Student: The target is the acyl-CoA thioester hydrolase YbgC from Planctomycetota: MLSEHSTELRVRYDECDPMGLVHHSNYLRYMEIARTELFRASGGNYRDLEASGLFVVVVRIECNYRQPAKYDDLLTIHVQIDRVTEAKIEQSYRVERDGLSLLTAKITLAVINSAGRPQRIPDSLR

The starting antibody Fv, numbered sequentially along each chain, is: VH: QVQLQQWGAGLLKPSETLSLTCAVYGGSFIKKHWSWIRQPPGKGLEWIGEIYYKGTTNYNPSLKSRVTMSVDTSKNQFSLKVSSVTAADTAVYFCARLEPVMLTPDVWGKGTTVTVSS VL: QSVLTQPPSASGTPGQRVSISCSGSSSNIGAEFVWWYQQLPGTAPKLLIFNDFKRPSGVPDRFSGSKSGTSASLAISGLRSEDEADYYCAAREEDTEAVVFGTGTKVTVL

Predicted complex (target, then binder):
């Protein structure tokens, strides 16, 4: 499993308010894209994991919003795995535009089965 | 694997401009932040600032009026200028790479000693 | 200007555990990750701990970091003569994103 990854994306018009500023909830989607690409870059596939009956879920998100993103900004989303325990994955994120930090975040993930019961973090996510 | 090599004039008179350059080898220069940190003799570390490879800067507020950083992407280099130096600017100056997630200085140059005469 | 406060010195004998405190504020340690650097005499600082407790590749697990509130701590277990160095904590200020370093701690191995 790679310890970090960076993903670029362009802010779309429908992600913004009338002033062209990204709604704060869309940063969660940007970070989900980034951690999905981290797993893909590590040789993983969430569809295969889910077909095996394991589902990654968010337990906790903490965000610091620093500067707004705007329509048509090119964002780079950095994700890093901080720690993997028996039951949790802890990650750090930074969203930037041209080197300016727009948001930093910490996200805690867990794995559940189809019945919603907590599972040990599988080796493919370690 | 990433190596930082730094150089510049080591002896200055008061009021001159300090100028240092750092070259990056064995790793990517682009899409990275680069930093300068200094250490006066027998004292602790002081962050001077950082620059993104496209030129965005963040400077130590106490030094901001005298500090300018620049990049030369074609040479994989970044530079520091400190204007109007005094004896208080005497220090070892380090360049450093910042890791991309939390901008932590993780690779350091060997340092350049700069002395400002009295 | 903010500074992170460390004890000026710490000491121990080989095999002992040494702890170094780092005291900050809600605007730095309380809001941002803490880093630790080891500086051997005559050399550049080397990253020892980042993200409060994470070790870079090549750093032995006898070095550990922790944080509580606005204070952080570096622990060195199984102290060795090669651990004799200066140690600095660091964090960013939340508002300016400026890096602030600790005052430094000289560790002596007796």
């Amino acid at each position: 499993m790679l310890s970090e990854h960076s993903t670029e994306l362009r802010v779309r018009y429908d992600e913004c308010d009338p002033m062209g500023l990204v709604h704060h909830s869309n940063y969660l989607r940007y970070m989900e894209i980034a951690r999905t690409e981290l797993f893909r870059a590590s040789g993983g596939n969430y569809r295969d994991l889910e077909a095996s009956g394991l589902f990654v879920v968010v337990v906790r998100i903490e965000c610091n919003y620093r500067q707004p993103a705007k329509y048509d900004d090119l964002l780079t989303i950095h994700v890093q795995i901080d720690r993997v325990t028996e039951a949790k994955i802890e990650q750090s994120y930074r969203v930037e535009r041209d080197g300016l930090s727009l948001l930093t975040a910490k996200i805690t993930l867990a794995v559940i089965n189809s019945a919603g019961r907590p599972q040990r973090i599988p080796d493919s996510l370690r | 694997q990433v190596q930082l090599q730094q150089w510049g004039a080591g002896l200055l008179k008061p009021s001159e401009t300090l100028s240092l350059t750092c070259a990056v080898y064995g790793g990517s220069f682009i899409k990275k932040h680069w930093s300068w940190i200094r250490q006066p003799p027998g004292k602790g570390l002081e962050w001077i600032g950082e620059i993104y490879y496209k030129g965005t800067t963040n400077y130590n507020p106490s030094l901001k009026s005298r500090v300018t950083m620049s990049v030369d992407t074609s040479k994989n280099q970044f530079s520091l200028k400190v204007s109007s130096v005094t004896a208080a600017d005497t220090a070892v100056y380090f360049c450093a790479r910042l890791e991309p997630v939390m901008l932590t200085p993780d690779v350091w140059g060997k340092g350049t000693t700069v002395t400002v005469s009295s | 200007q903010s500074v992170l406060t460390q004890p000026p010195s710490a000491s121990g004998t080989p095999g002992q555990r040494v702890s170094i405190s780092c005291s900050g504020s809600s605007s730095n340690i309380g809001a941002e990750f803490v880093w630790w650097y080891q500086q051997l005499p005559g050399t550049a600082p080397k990253l020892l701990i980042f993200n409060d407790f994470k070790r870079p590749s090549g750093v032995p697990d006898r070095f550990s970091g922790s944080k509580s509130g606005t204070s952080a701590s570096l622990a060195i277990s199984g102290l060795r003569s090669e651990d004799e160095a200066d140690y600095y904590c660091a964090a960013r200020e939340e508002d300016t994103e400026a890096v602030v370093f600790g005052t430094g701690t000289k560790v002596t191995v007796l």

Tutor: Every structure and outcome here is a computed prediction, with no lab measurement behind it.

Student: Does predicted binding rise after heavy-chain P100→E / light-chain E97→R?

Tutor: No, it falls. Light-chain E97 forms a salt bridge with target R66, whereas arginine puts two positive charges together, a likely cause of the loss. Heavy-chain position 100 keeps its backbone hydrogen bond to target R94. The starting sequence remains the working design.

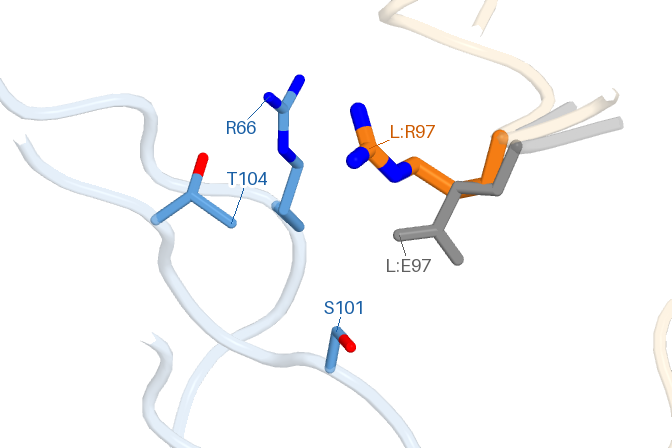
Light-chain E97→R near target R66, with the old side chain gray, the new one orange and target residues blue. Each close-up shows one of several predicted models, with close polar atoms joined by dashes; the text counts only contacts that most of the models share.

Student: Say we put in heavy-chain K31→R / H33→N. Gain, loss, or no real change?

Tutor: A large predicted loss. Arginine preserves the salt bridge to target E8, but asparagine gives up histidine's packing against target G99 and its hydrogen bond to that backbone. Heavy-chain V101 also loses its backbone bond to target R94. H33→N looks the likelier culprit, though it is not tested alone.

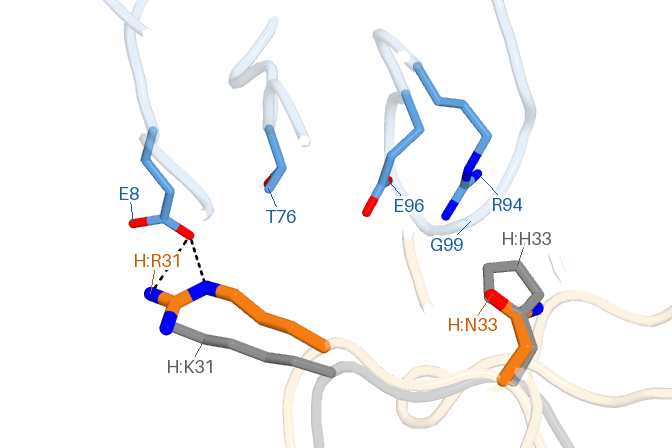
Heavy-chain K31→R / H33→N with target E8, R94 and G99.

Student: Does light-chain N51→T / F53→H retain, exceed, or fall short of the working design's binding?

Tutor: It is predicted to exceed it. N51 hydrogen-bonds to target D82; threonine instead rests against D82 and bonds to target Q80. Histidine lies against target R83 as phenylalanine does, and its polar ring adds a hydrogen bond to the D82 backbone. The richer bonding plausibly helps, and both substitutions enter the working design.

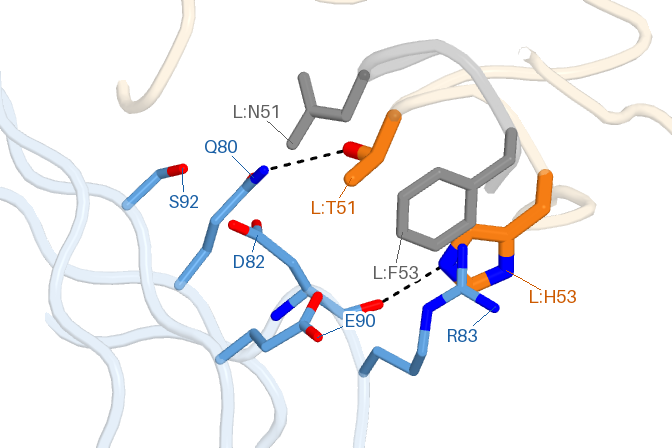
Light-chain N51→T / F53→H with target Q80, D82 and R83.

Student: Is the light-chain F33→M / D95→A variant a tighter or a looser binder?

Tutor: Looser, by prediction. The F33 ring covers target D82, S92 and K106, while flexible methionine reaches only K106. Heavy-chain M102 also comes away from target S92. D95 only grazes target R66 in this model, so the lost ring may matter more. Neither substitution is kept.

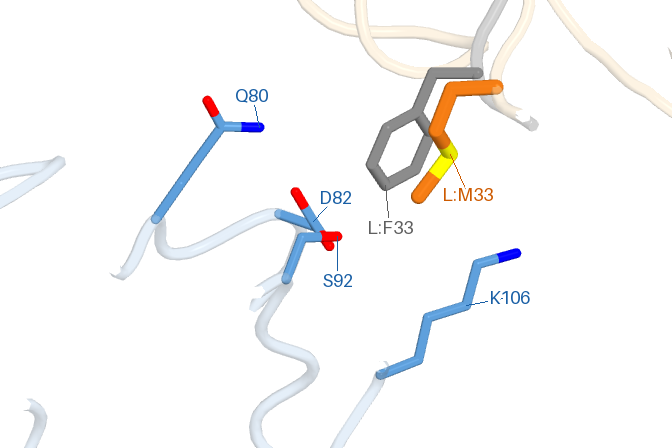
Light-chain F33→M with target D82, S92 and K106.

Student: True or false: heavy-chain E99→R / P100→E would boost affinity.

Tutor: True, predicted affinity goes up. E99 sits near target E4, acid against acid; arginine turns that into a salt bridge and hydrogen-bonds to target Q80. E100 keeps the backbone bond to target R94 and adds a salt bridge with it, despite nearby target E96. Since P100→E also appears in the first, weaker variant, its value alone is unclear. Both substitutions are carried forward.

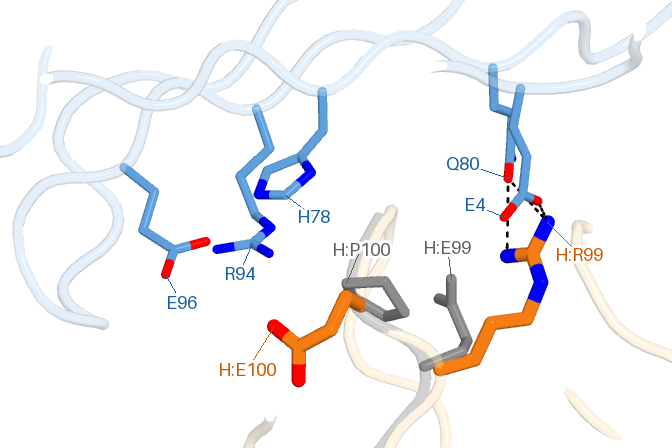
Heavy-chain E99→R / P100→E with target E4, Q80, R94 and E96.

Student: Does binding rise after heavy-chain K31→P / light-chain K54→E?

Tutor: No, predicted binding falls steeply. Proline trades the salt bridge with target E8 for packing against target S6, T76 and H78. Light-chain position 54 loses its hydrogen bond to the target I81 backbone and brings a negative charge near target E90. The binder shifts, and heavy-chain R99 loses its bridge to target E4. Either substitution could be responsible, and both lysines stay.

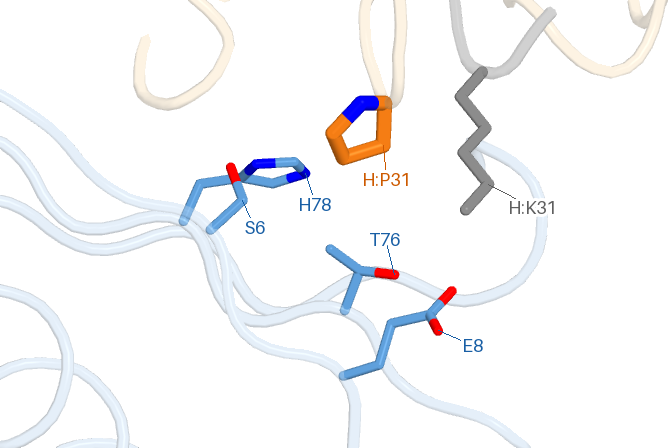
Heavy-chain K31→P with target S6, E8, T76 and H78.

Student: Suppose we introduce heavy-chain V101→F / light-chain H53→Y. Gain, loss, or no real change?

Tutor: A predicted loss. Phenylalanine reaches target V79, S92 and Y93, but gives up valine's contact with target E4 and its backbone bond to target R94. Tyrosine only brushes target D82 and R83, without histidine's hydrogen bond. The larger rings apparently cannot make up for those bonds, and the working design stands.

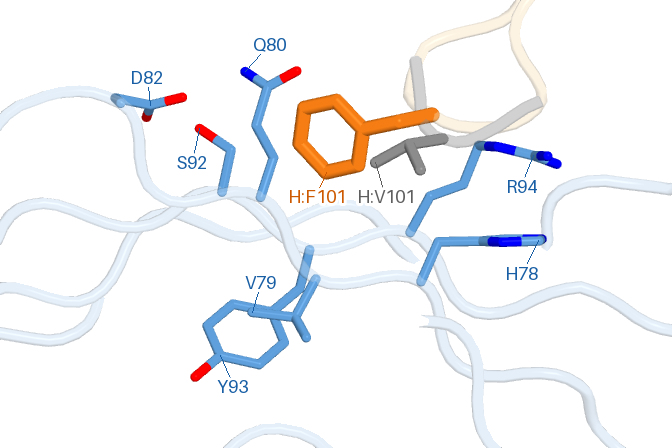
Heavy-chain V101→F with target H78, Q80, S92, Y93 and R94.

Student: Does heavy-chain K54→A / light-chain K54→N match, exceed, or fall short of the working design?

Tutor: Its predicted binding falls far short. Alanine cannot form the heavy-chain salt bridge to target D98. The shorter light-chain asparagine touches target D82 but loses the bond to the target I81 backbone. Light-chain E94 and E97 also lose contacts with target R66, suggesting that the disturbance spreads.

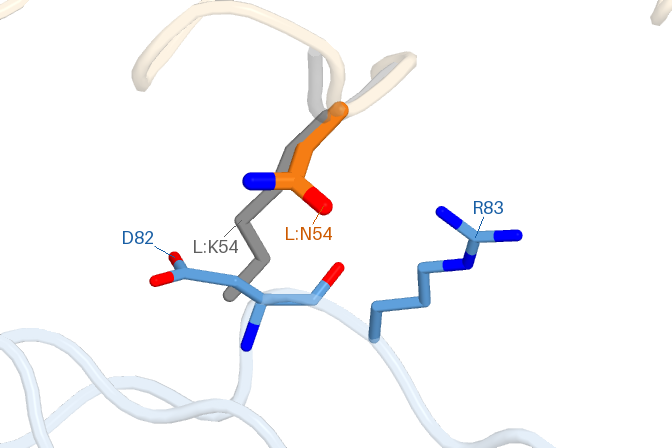
Light-chain K54→N near target D82 and R83, with the old binder laid onto the new pose.

Student: Is heavy-chain Y52→R / light-chain D95→N tighter or looser?

Tutor: Much looser, as modelled. Y52 lies against target D98 and G99. Arginine bonds to the G99 backbone but brings positive charge near target R94, and heavy-chain H33 loses its hold on G99. Light-chain D95 has a backbone bond to target R66 in the current working design, which fades with asparagine. Repulsion and lost bonds may both contribute.

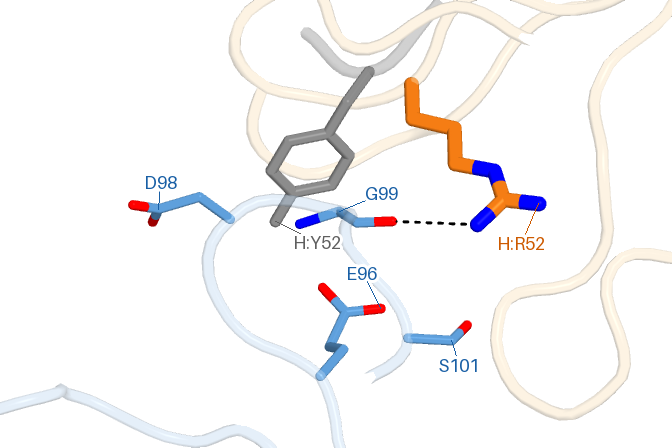
Heavy-chain Y52→R with target E96, D98 and G99.

Student: True or false: heavy-chain V101→Y / L103→I would raise affinity.

Tutor: False; predicted affinity goes down. Tyrosine keeps the backbone bond to target R94 but leaves target Q80 and reaches target H5 and S6. Isoleucine touches R94 as leucine does. Nearby, heavy-chain R99 loses its bond to Q80 and heavy-chain E100 its salt bridge to R94, so the new shapes probably unsettle this loop, CDR-H3.

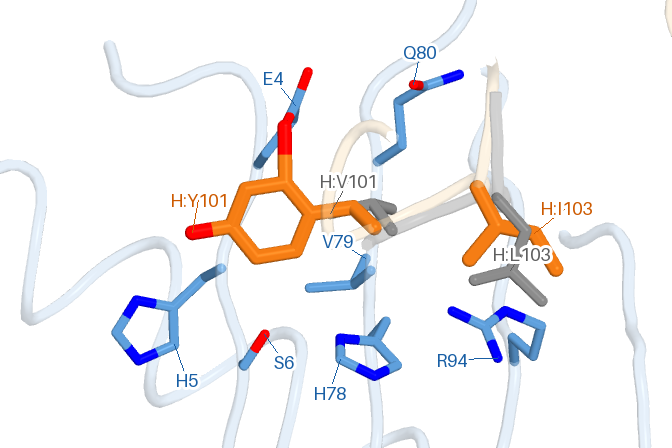
Heavy-chain V101→Y / L103→I with target H5, S6, Q80 and R94.

Student: Does binding rise after heavy-chain R99→Q / M102→Q?

Tutor: No, it is predicted to stay about level. Q99 hydrogen-bonds to target E4 and Q80, hinting that a neutral partner can stand in for the salt bridge. Q102 loses methionine's packing against target S92 and Y93, while new contacts, including a light-chain H53 hydrogen bond to target R83, may compensate. The working design keeps R99 and M102.

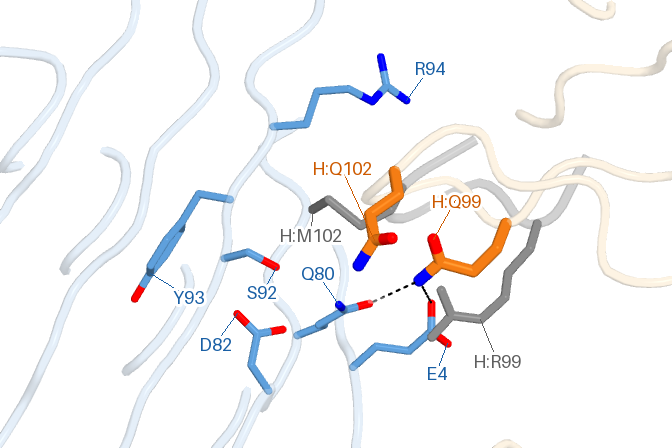
Heavy-chain R99→Q / M102→Q with target E4, Q80, S92 and Y93.

Student: Say we make heavy-chain L103→V / light-chain F33→N. Gain, loss, or no real change?

Tutor: A loss in predicted binding. Valine still touches target R94, but heavy-chain E100 loses its salt bridge there. Asparagine replaces the ring's broad packing with a hydrogen bond to target K106. Along with the methionine variant, this suggests that light-chain position 33 benefits from a flat aromatic surface.

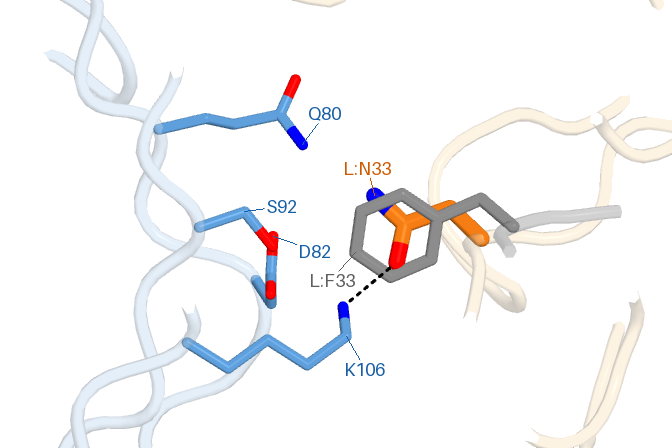
Light-chain F33→N with target D82, S92 and K106.

Student: Does heavy-chain L103→Y / light-chain E94→S retain, exceed, or fall short of the working design's binding?

Tutor: It is predicted to fall far short. Tyrosine stays against target R94 and adds a hydrogen bond to target E96, and serine keeps the backbone bond to target R66. These direct contacts do not explain the drop. It may be indirect: heavy-chain R99 again loses its bond to target Q80, and heavy-chain E100 its bridge to R94.

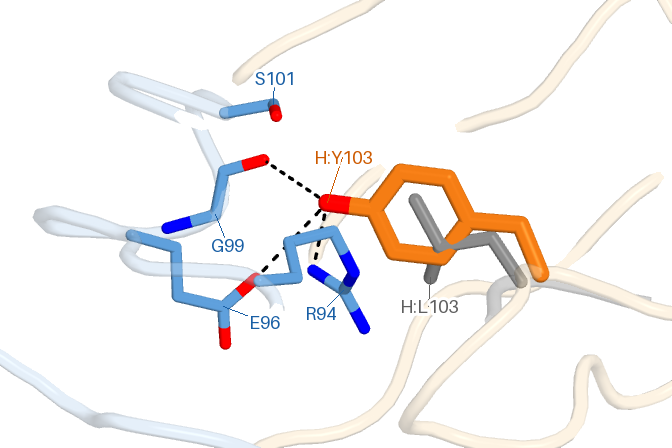
Heavy-chain L103→Y with target R94 and E96.

Student: Is heavy-chain H33→Y / light-chain T51→Q a tighter or a looser binder?

Tutor: Far looser, by prediction. Tyrosine keeps the contacts with target G99 and bonds to target E96, while glutamine bonds to target Q80 and D82. Yet heavy-chain R99 loses its Q80 bond, and heavy-chain E100 loses both its backbone bond and its salt bridge to target R94. The larger side chains seem to gain contacts at the expense of CDR-H3.

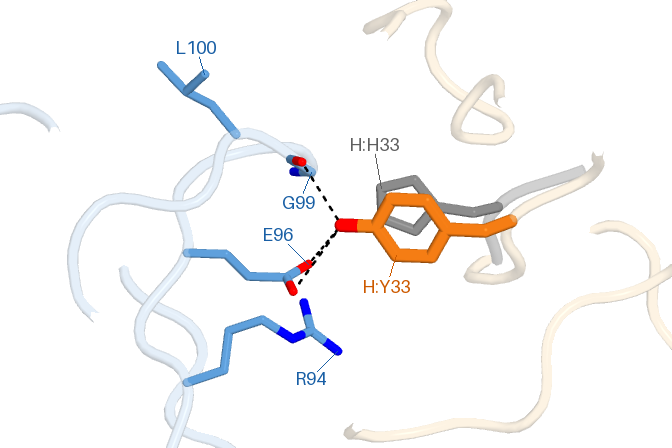
Heavy-chain H33→Y with target R94, E96 and G99.

Student: Which design comes out best overall?

Tutor: The one carrying heavy-chain E99→R / P100→E and light-chain N51→T / F53→H. It is predicted to bind far better than the start, with a confidently modelled interface: VH: QVQLQQWGAGLLKPSETLSLTCAVYGGSFIKKHWSWIRQPPGKGLEWIGEIYYKGTTNYNPSLKSRVTMSVDTSKNQFSLKVSSVTAADTAVYFCARLREVMLTPDVWGKGTTVTVSS VL: QSVLTQPPSASGTPGQRVSISCSGSSSNIGAEFVWWYQQLPGTAPKLLIFTDHKRPSGVPDRFSGSKSGTSASLAISGLRSEDEADYYCAAREEDTEAVVFGTGTKVTVL

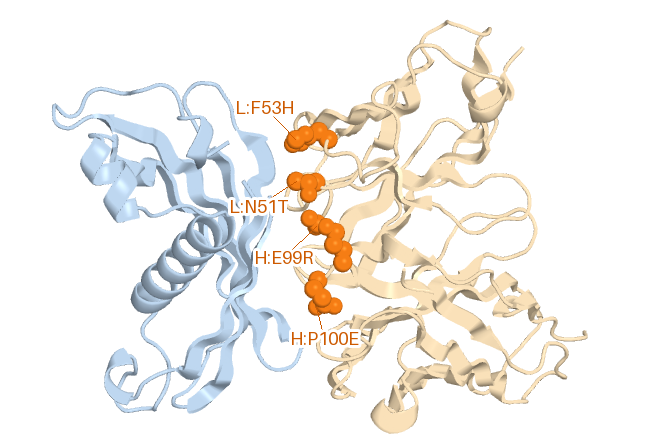
The final complex, with the target pale blue, the binder pale orange and side chains that differ from the start as orange spheres.

Student: What does this target want from a binder?

Tutor: Substitutions come in pairs here, so individual preferences are inferences. In the heavy chain, the predictions favor a positive or neutral hydrogen-bond donor at 99, facing target E4 and Q80, with E100, compact V101 and L103 around target R94. They also favor lysines at heavy-chain 31 and 54 for target E8 and D98, and the heavy-chain H33 and Y52 rings against target G99.

In the light chain, they favor an aromatic ring at 33, a small polar residue at 51, histidine at 53 and lysine at 54 along target residues 80 to 83, plus an acid at light-chain 97 for target R66.

They disfavor like charges facing target E4 or R66, removing those lysines, and extra bulk at heavy-chain 33, 101 or 103. Above all, they favor preserving the CDR-H3 bonds to target Q80 and R94 over adding new contacts nearby.